Biochemist: Our target is an ACT domain-containing protein from bacteria, and the sequence here may be just one domain of it. ACT domains are small regulatory modules, many of which sense amino acids. We have a 65-residue minibinder to improve, one step at a time, each step made on the running best.

Target sequence: MDLLHHAVLTAVGDDRPGLVDEVTRYVTERGGNLEDSRMVNLRGQFAMMMLIAGDEAAMARLQDGLGQLRRASHVHAELRPADAGSAEQAPALPFRLTTWAMDHPGLMQSIAHLLTEKGVNIESVESSLRPAPYTNTPLFEMELVVSLPATTPVADVREALGDLCDELNIDWQLTAL
Starting binder: SSSSYAEAFSLMLAAFGGFGDPSDLKALKGLFVEMIEEDEDLSEEEKKKEIDKMKKALDEFLESN

Computed backbone of the complex, before any changes:
Amino acid sequence: MDLLHHAVLTAVGDDRPGLVDEVTRYVTERGGNLEDSRMVNLRGQFAMMMLIAGDEAAMARLQDGLGQLRRASHVHAELRPADAGSAEQAPALPFRLTTWAMDHPGLMQSIAHLLTEKGVNIESVESSLRPAPYTNTPLFEMELVVSLPATTPVADVREALGDLCDELNIDWQLTAL
Amino acid sequence: SSSSYAEAFSLMLAAFGGFGDPSDLKALKGLFVEMIEEDEDLSEEEKKKEIDKMKKALDEFLESN
Repeated sequence: MDLLHHAVLTAVGDDRPGLVDEVTRYVTERGGNLEDSRMVNLRGQFAMMMLIAGDEAAMARLQDGLGQLRRASHVHAELRPADAGSAEQAPALPFRLTTWAMDHPGLMQSIAHLLTEKGVNIESVESSLRPAPYTNTPLFEMELVVSLPATTPVADVREALGDLCDELNIDWQLTAL
Repeated sequence: SSSSYAEAFSLMLAAFGGFGDPSDLKALKGLFVEMIEEDEDLSEEEKKKEIDKMKKALDEFLESN
């Protein structure tokens, strides 16, 4: 009976359609089981971390194939051993946070810092810079999938987001998934 | 295209900080450095600025946690 191993695959590169599917397929084709993942796309730059479980043979195939992944998907990637601790799941509820604002430095870090302070986990981030309707000024749109621990009242998160977003002139919406 | 590497990296510290351990965050930084070094739109001075910002962000994040 082979021992169950865990590893974290980290991949970064320019974002494009299908990239997540390509990295995920790389893992599953080599016998890895995806237990958790986090993904960020910010201003066209992509990063992903995947917690992967598998036996020793699967880990070897994943390691041996990294060169193929890098070349085929045009990513920089590393596979590092991990323990199973990050796979543990506390009760949490998923939400979507969408924000709209004029682009300026520190916008994203302010929101991410607040969410981290409230114990809110960021599962994915998508962002784009688009012309606003009628004015054609650059509008920074961000969509986060987050998870709120059961011990974190949604009302507290809404209040903190409201205060921060009011101060920074950010339009926002938090909806349950 | 390339002007926001340090901003992206800083957000990823917040998103990934509870996911793995510090070595995973260091690997993430190393991969961003590789991507920056390959970016033909950045001058050598701009590359150094982005890398220095990422070093500072990671150090501050690790000190806070």

What does the site look like?

Structural biologist: Mostly strand surface, with a helix along one side. The target offers a greasy patch (V8, T10, V12, V40, A47, M49) edged by polar and charged residues: D14, R38, R43, H76, E78 and R80. M108 and A112 come from its helix. The binder lays two helices across this. L11, F16 and F19 on helix 1, with L28, L31 and F32 on helix 2, cover the greasy part. Bear in mind that the structures and the binding outcomes are all computed from predicted interfaces, and nobody has measured them.

Biochemist: Start with helix 2 of the binder. How does M35->H stack up against the running best on binding?

Structural biologist: Far behind it, by prediction, so the starting design stays. M35 rests against the target's G13 and H76. With histidine there, the model gives no reliable placement of the binder, so the contacts can't tell us why.

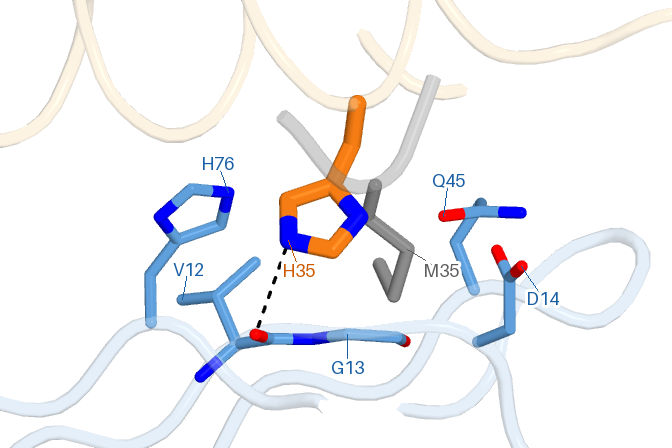
Close-up of M35->H with the old side chain in gray, the new one in orange and the target's V12, G13, D14, Q45 and H76 in blue. Only one of the repeated predictions is pictured each time, with dashes for its possible hydrogen bonds; the text goes by what most predictions agree on, which may be fewer bonds.

Biochemist: Same position, M35->I. Does the binder attach to the target better than before?

Structural biologist: No, about as before in the predictions, and the running best is unchanged. Isoleucine still touches H76 and trades G13 for V12, while the binder's S23 gains a hydrogen bond to R80. One greasy side chain has replaced another, which probably explains the small effect.

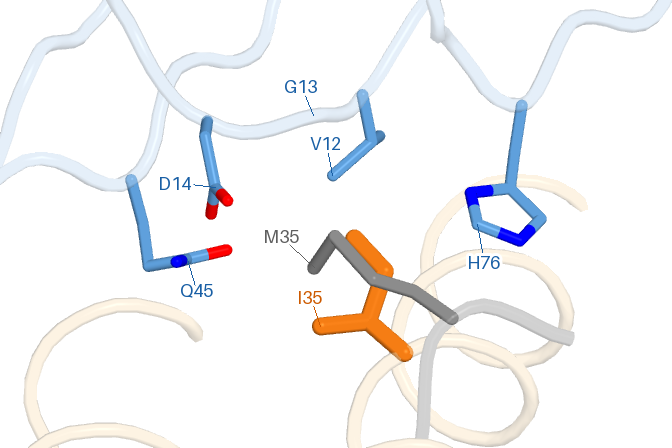
Close-up of M35->I with the target's V12, G13, D14, Q45 and H76.

Biochemist: Now a double swap on helix 2, D24->R/L31->V. Is it an upgrade?

Structural biologist: No, a large predicted downgrade, and it is not kept. D24 sits against the target's V8 and M49, and L31 reaches T10, V12, H76, A77 and E78. The variant has no dependable pose. Valine is smaller than leucine and may fill that broad contact less well, but with two swaps made together, neither can be blamed.

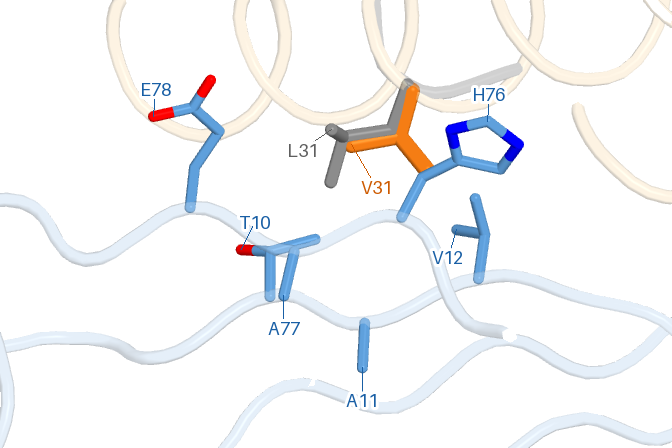
Close-up of L31->V, the variant laid onto the earlier design's pose, with the target's T10, A11, V12, H76, A77 and E78.

Biochemist: Further along helix 2, is E38->M an upgrade over the running best for binding?

Structural biologist: No, it's a predicted downgrade, and the running best stands. E38 hydrogen-bonds to the target's H76. Methionine's nonpolar side chain can't replace that bond and only grazes the histidine, which is a likely reason for the drop.

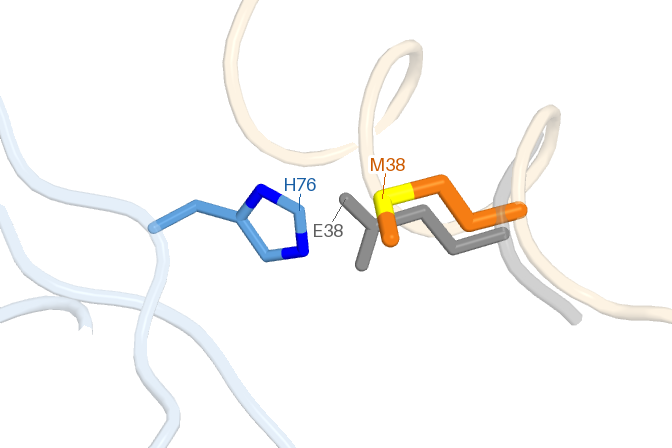
Close-up of E38->M with the target's H76.

Biochemist: One turn back, E34->K reverses a charge. Would that variant be preferred over the running best for engaging the target?

Structural biologist: No; neither is predicted to bind better, so the swap isn't carried forward. E34 hydrogen-bonds to H76 but sits near the target's E78, which is also negative. Lysine keeps touching H76, loses the hydrogen bond and forms a salt bridge with E78. The gain and the loss seem to cancel.

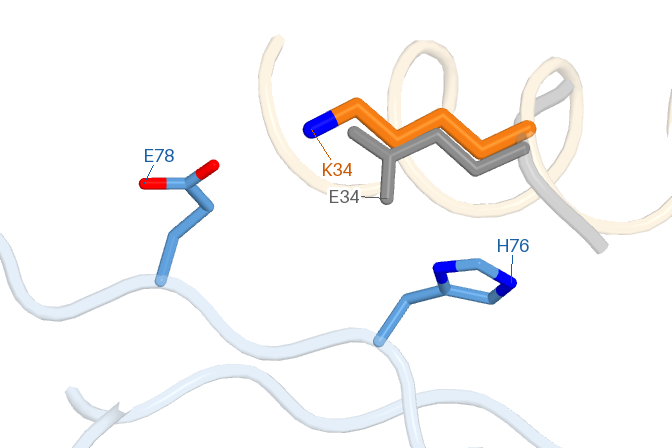
Close-up of E34->K with the target's H76 and E78.

Biochemist: A pair across both helices: A15->E/L31->H. How does it stack up against the running best?

Structural biologist: Far behind it in the predictions, and it is dropped. A15, on helix 1, touches the target's I122, and its backbone hydrogen-bonds to R38. L31 is the broad greasy contact from before. Again there is no trustworthy pose. Both swaps put a more polar side chain beside nonpolar target residues, which may hurt, but their effects can't be separated.

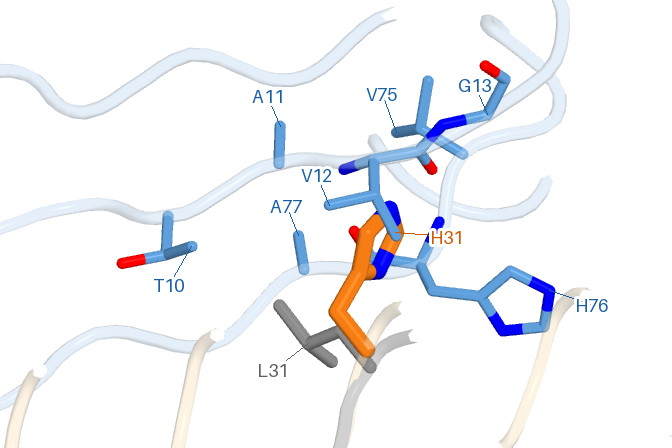
Close-up of L31->H, the variant laid onto the earlier design's pose, with the target's T10, A11, V12, G13, V75, H76 and A77.

Biochemist: Out in the binder's N-terminal loop, S2->N. Does it attach better than before?

Structural biologist: No, about as before, as modelled, and the running best remains. Neither serine nor asparagine holds any lasting contact with the target, so a flat result is what we'd expect.

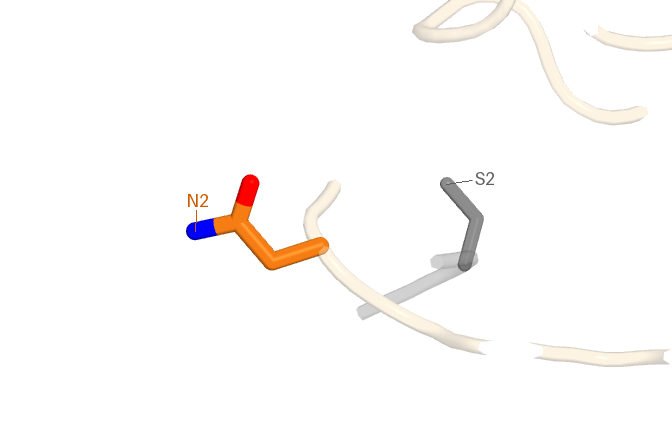
Close-up of S2->N, the old binder laid onto the new pose, with no target residue close enough to be drawn.

Biochemist: Position 38 again, with an aromatic: is E38->W an upgrade?

Structural biologist: No, a predicted downgrade, and it is left out. Tryptophan finds no stable partner on the target, so the hydrogen bond to H76 is gone. D24 also lets go of M49. As with methionine, losing that polar link is the likeliest cause.

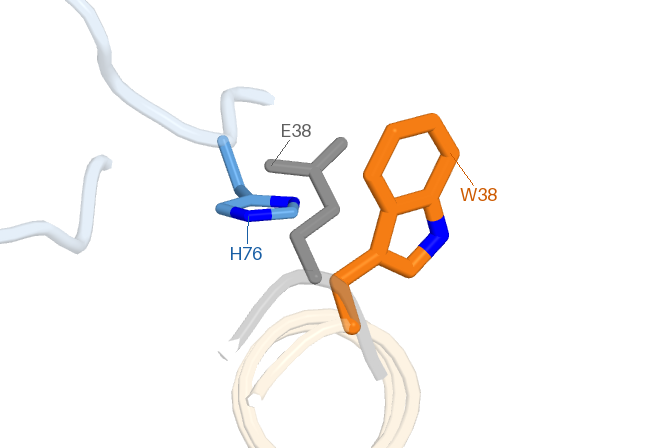
Close-up of E38->W with the target's H76.

Biochemist: Back to helix 1 and a small change, A15->S. Is it an upgrade over the running best?

Structural biologist: Yes, it's a predicted upgrade, and it becomes the running best. Serine keeps what alanine had, the backbone hydrogen bond to R38 and the contact with I122. Nearby, M12 picks up R38 and M49 while F16 leaves R38. Those shifts are modest and don't clearly explain the gain.

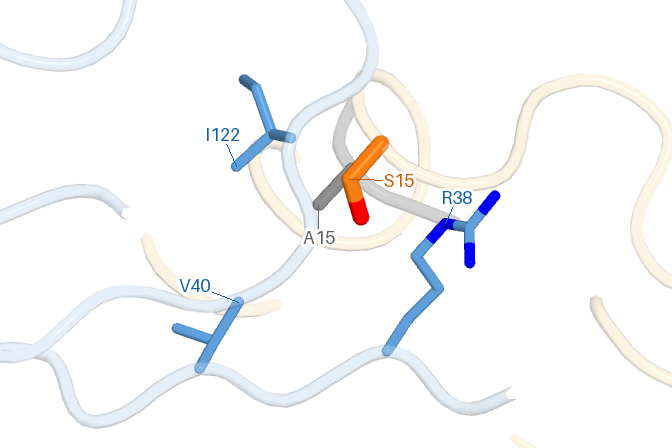
Close-up of A15->S with the target's R38, V40 and I122.

Biochemist: With S15 in place, M35->H once more. Would this variant be preferred over the running best?

Structural biologist: Yes, it is predicted to bind better, and it is carried forward. H35 keeps methionine's contacts with V12, G13, D14 and H76 and adds hydrogen bonds to the target's D14 and Q45, a plausible source of the gain. The same swap failed when position 15 was alanine, so its value depends on the background, though the contacts don't show how.

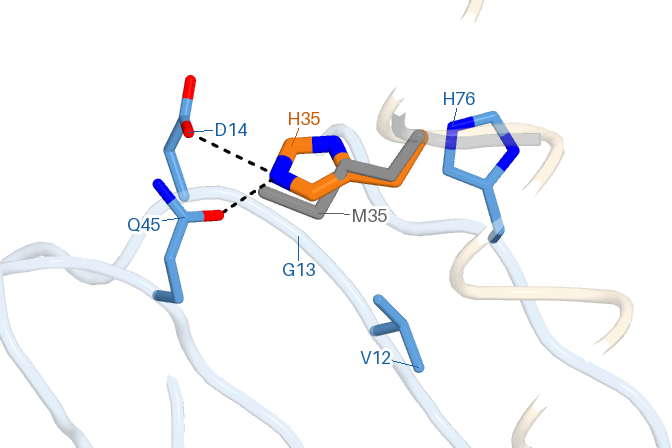
Close-up of M35->H with the target's V12, G13, D14, Q45 and H76.

Biochemist: Next, D21->N/E38->R, in the loop between the helices and on helix 2. How does it stack up?

Structural biologist: Behind the running best, by prediction, so the swaps are not kept. D21 has a salt bridge with the target's R80, and uncharged asparagine can't form one. R38 on the binder still lies against H76 but without E38's hydrogen bond. Either loss could matter, and the pair doesn't say which.

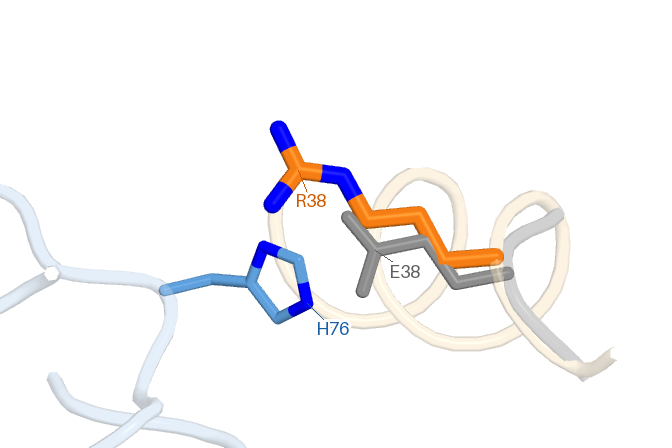
Close-up of E38->R with the target's H76.

Biochemist: S15->V, then. Does the binder attach better than before?

Structural biologist: No, it is expected to attach much less well, and S15 stays. The serine side chain hydrogen-bonds to the backbone of the target's I122, which valine cannot do. Whether that is the cause is unclear, because the variant has no pose we can rely on.

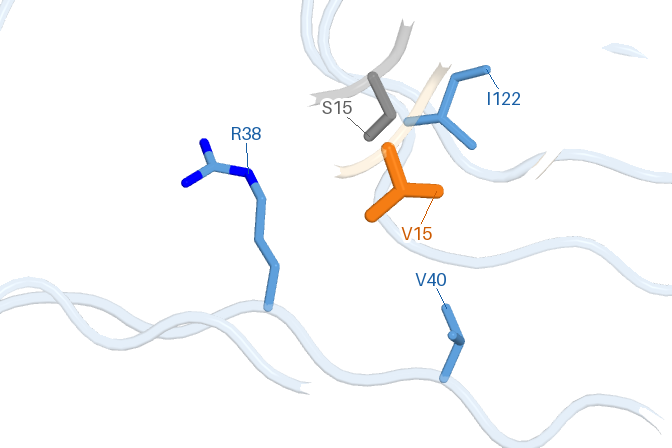
Close-up of S15->V with the target's R38, V40 and I122.

Biochemist: And S15->V/D39->K, adding a charge reversal in the loop after helix 2. Is it an upgrade?

Structural biologist: Yes, a predicted upgrade, and both swaps join the running best. V15 lies against R38, V40 and I122, with its backbone hydrogen-bonded to R38. K39 forms a salt bridge with the target's D14, where D39 had no partner. This comes despite E7 losing its salt bridge to R43. The new charge pair may be what helps, but D39->K hasn't been tried by itself, so the credit goes to the combination.

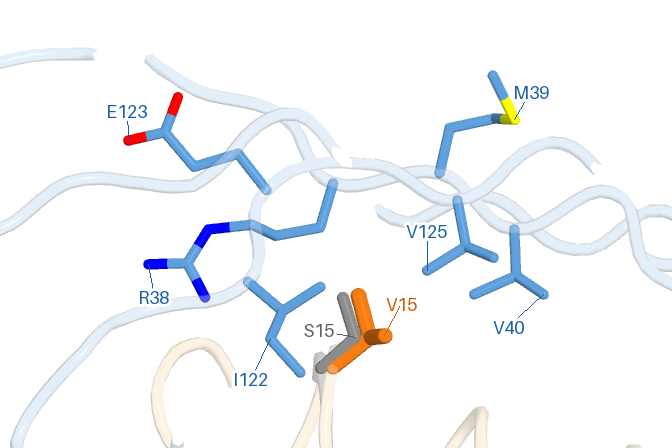
Close-up of S15->V with the target's R38, M39, V40, I122, E123 and V125.

Biochemist: At the start of helix 1, is Y5->P an upgrade over the running best?

Structural biologist: No, it's a sideways move in the predictions, and Y5 stays. Y5 leans on the target's Q45, while proline hardly meets it. F32 and H35 lose their links to Q45 too. Since the result holds level, contacts with Q45 probably count for little here.

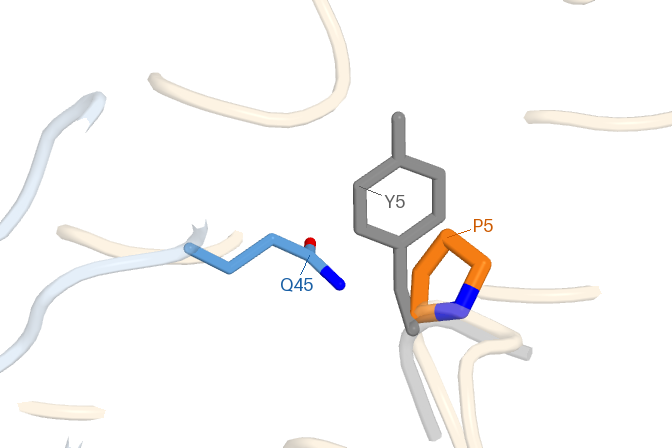
Close-up of Y5->P with the target's Q45.

Biochemist: S10->L, also on helix 1. Would it be preferred over the running best?

Structural biologist: No; neither is predicted to bind better, and S10 is retained. Serine only brushes the target's Q109, and leucine does no more. The larger greasy side chain seems to find nothing extra to cover.

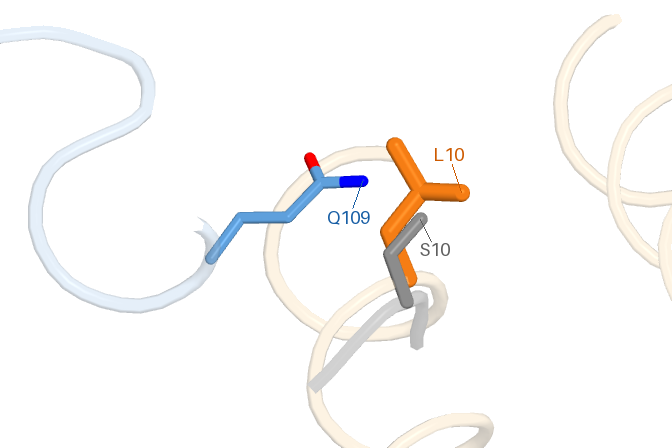
Close-up of S10->L with the target's Q109.

Biochemist: How does A8->G, on the same helix, stack up?

Structural biologist: Roughly level with the running best, as computed, so A8 stays. Both residues make only a glancing contact with the target's L42, so there is little to lose. D24 gains a contact with R80, with no visible benefit.

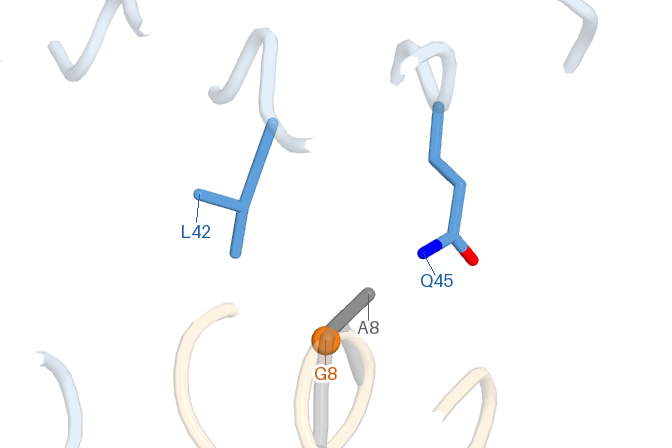
Close-up of A8->G with the target's L42 and Q45.

Biochemist: And K39->R? Does the binder attach better than before?

Structural biologist: No, about as before in the predictions, and K39 is kept. Arginine carries the same positive charge and holds the same salt bridge with D14, which fits the level result.

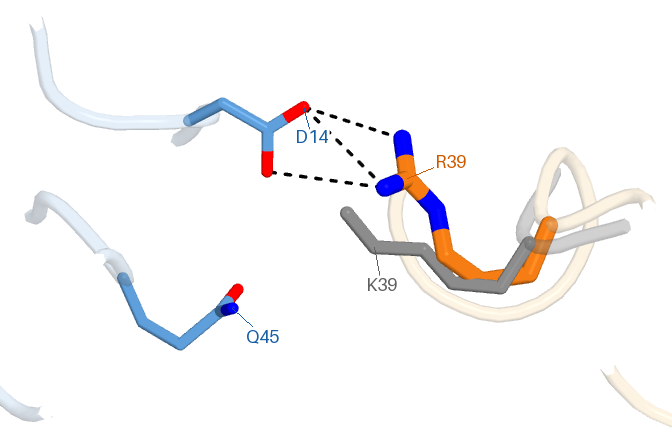
Close-up of K39->R with the target's D14 and Q45.

Biochemist: So where do we end up?

Structural biologist: The overall best is the design carrying A15->V, M35->H and D39->K relative to the start. It is predicted to bind far better than the starting binder, with a confidently modelled interface.

Final binder: SSSSYAEAFSLMLAVFGGFGDPSDLKALKGLFVEHIEEKEDLSEEEKKKEIDKMKKALDEFLESN

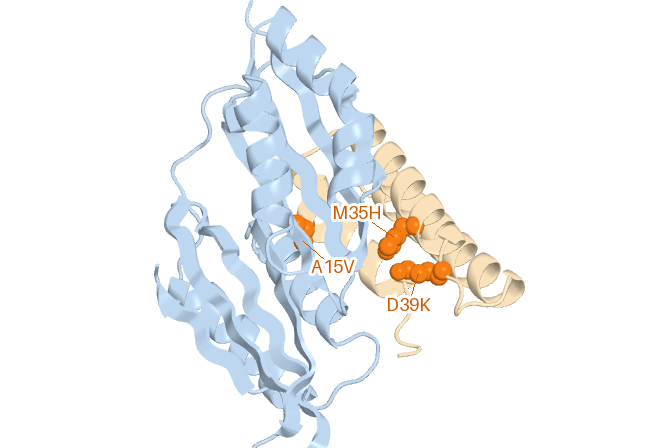
The whole final complex, with the target in pale blue, the binder in pale orange and the side chains that differ from the start as orange spheres.

Biochemist: What does this target want from a binder?

Structural biologist: The predictions favor a greasy core with well-placed polar contacts around it. L11, F16, F19, L28, L31 and F32 cover the target's nonpolar strands and helix. Of these only L31 was varied, and both variants failed badly alongside a second swap, so keeping leucine is the cautious choice.

Position 38 favors glutamate, for its hydrogen bond to H76: methionine and tryptophan both fared worse, as did arginine when paired with D21->N. An acid at 21, facing R80, looks sensible but was tested only in that pair. Position 34 accepts either charge, since glutamate can bond to H76 and lysine can pair with E78.

Position 39 suits a positive side chain facing D14, lysine or arginine alike. Positions 15 and 35 depend on their background. Serine beat alanine at 15, while valine succeeded only together with K39. Histidine at 35 helped only once 15 was no longer alanine. Positions 2, 5, 8 and 10 tolerated the swaps tried, so they offer little leverage.

What to avoid, on these predictions, is giving up the polar link to H76 at 38, trimming or polarizing L31, or judging a swap at 15 or 35 from a single background.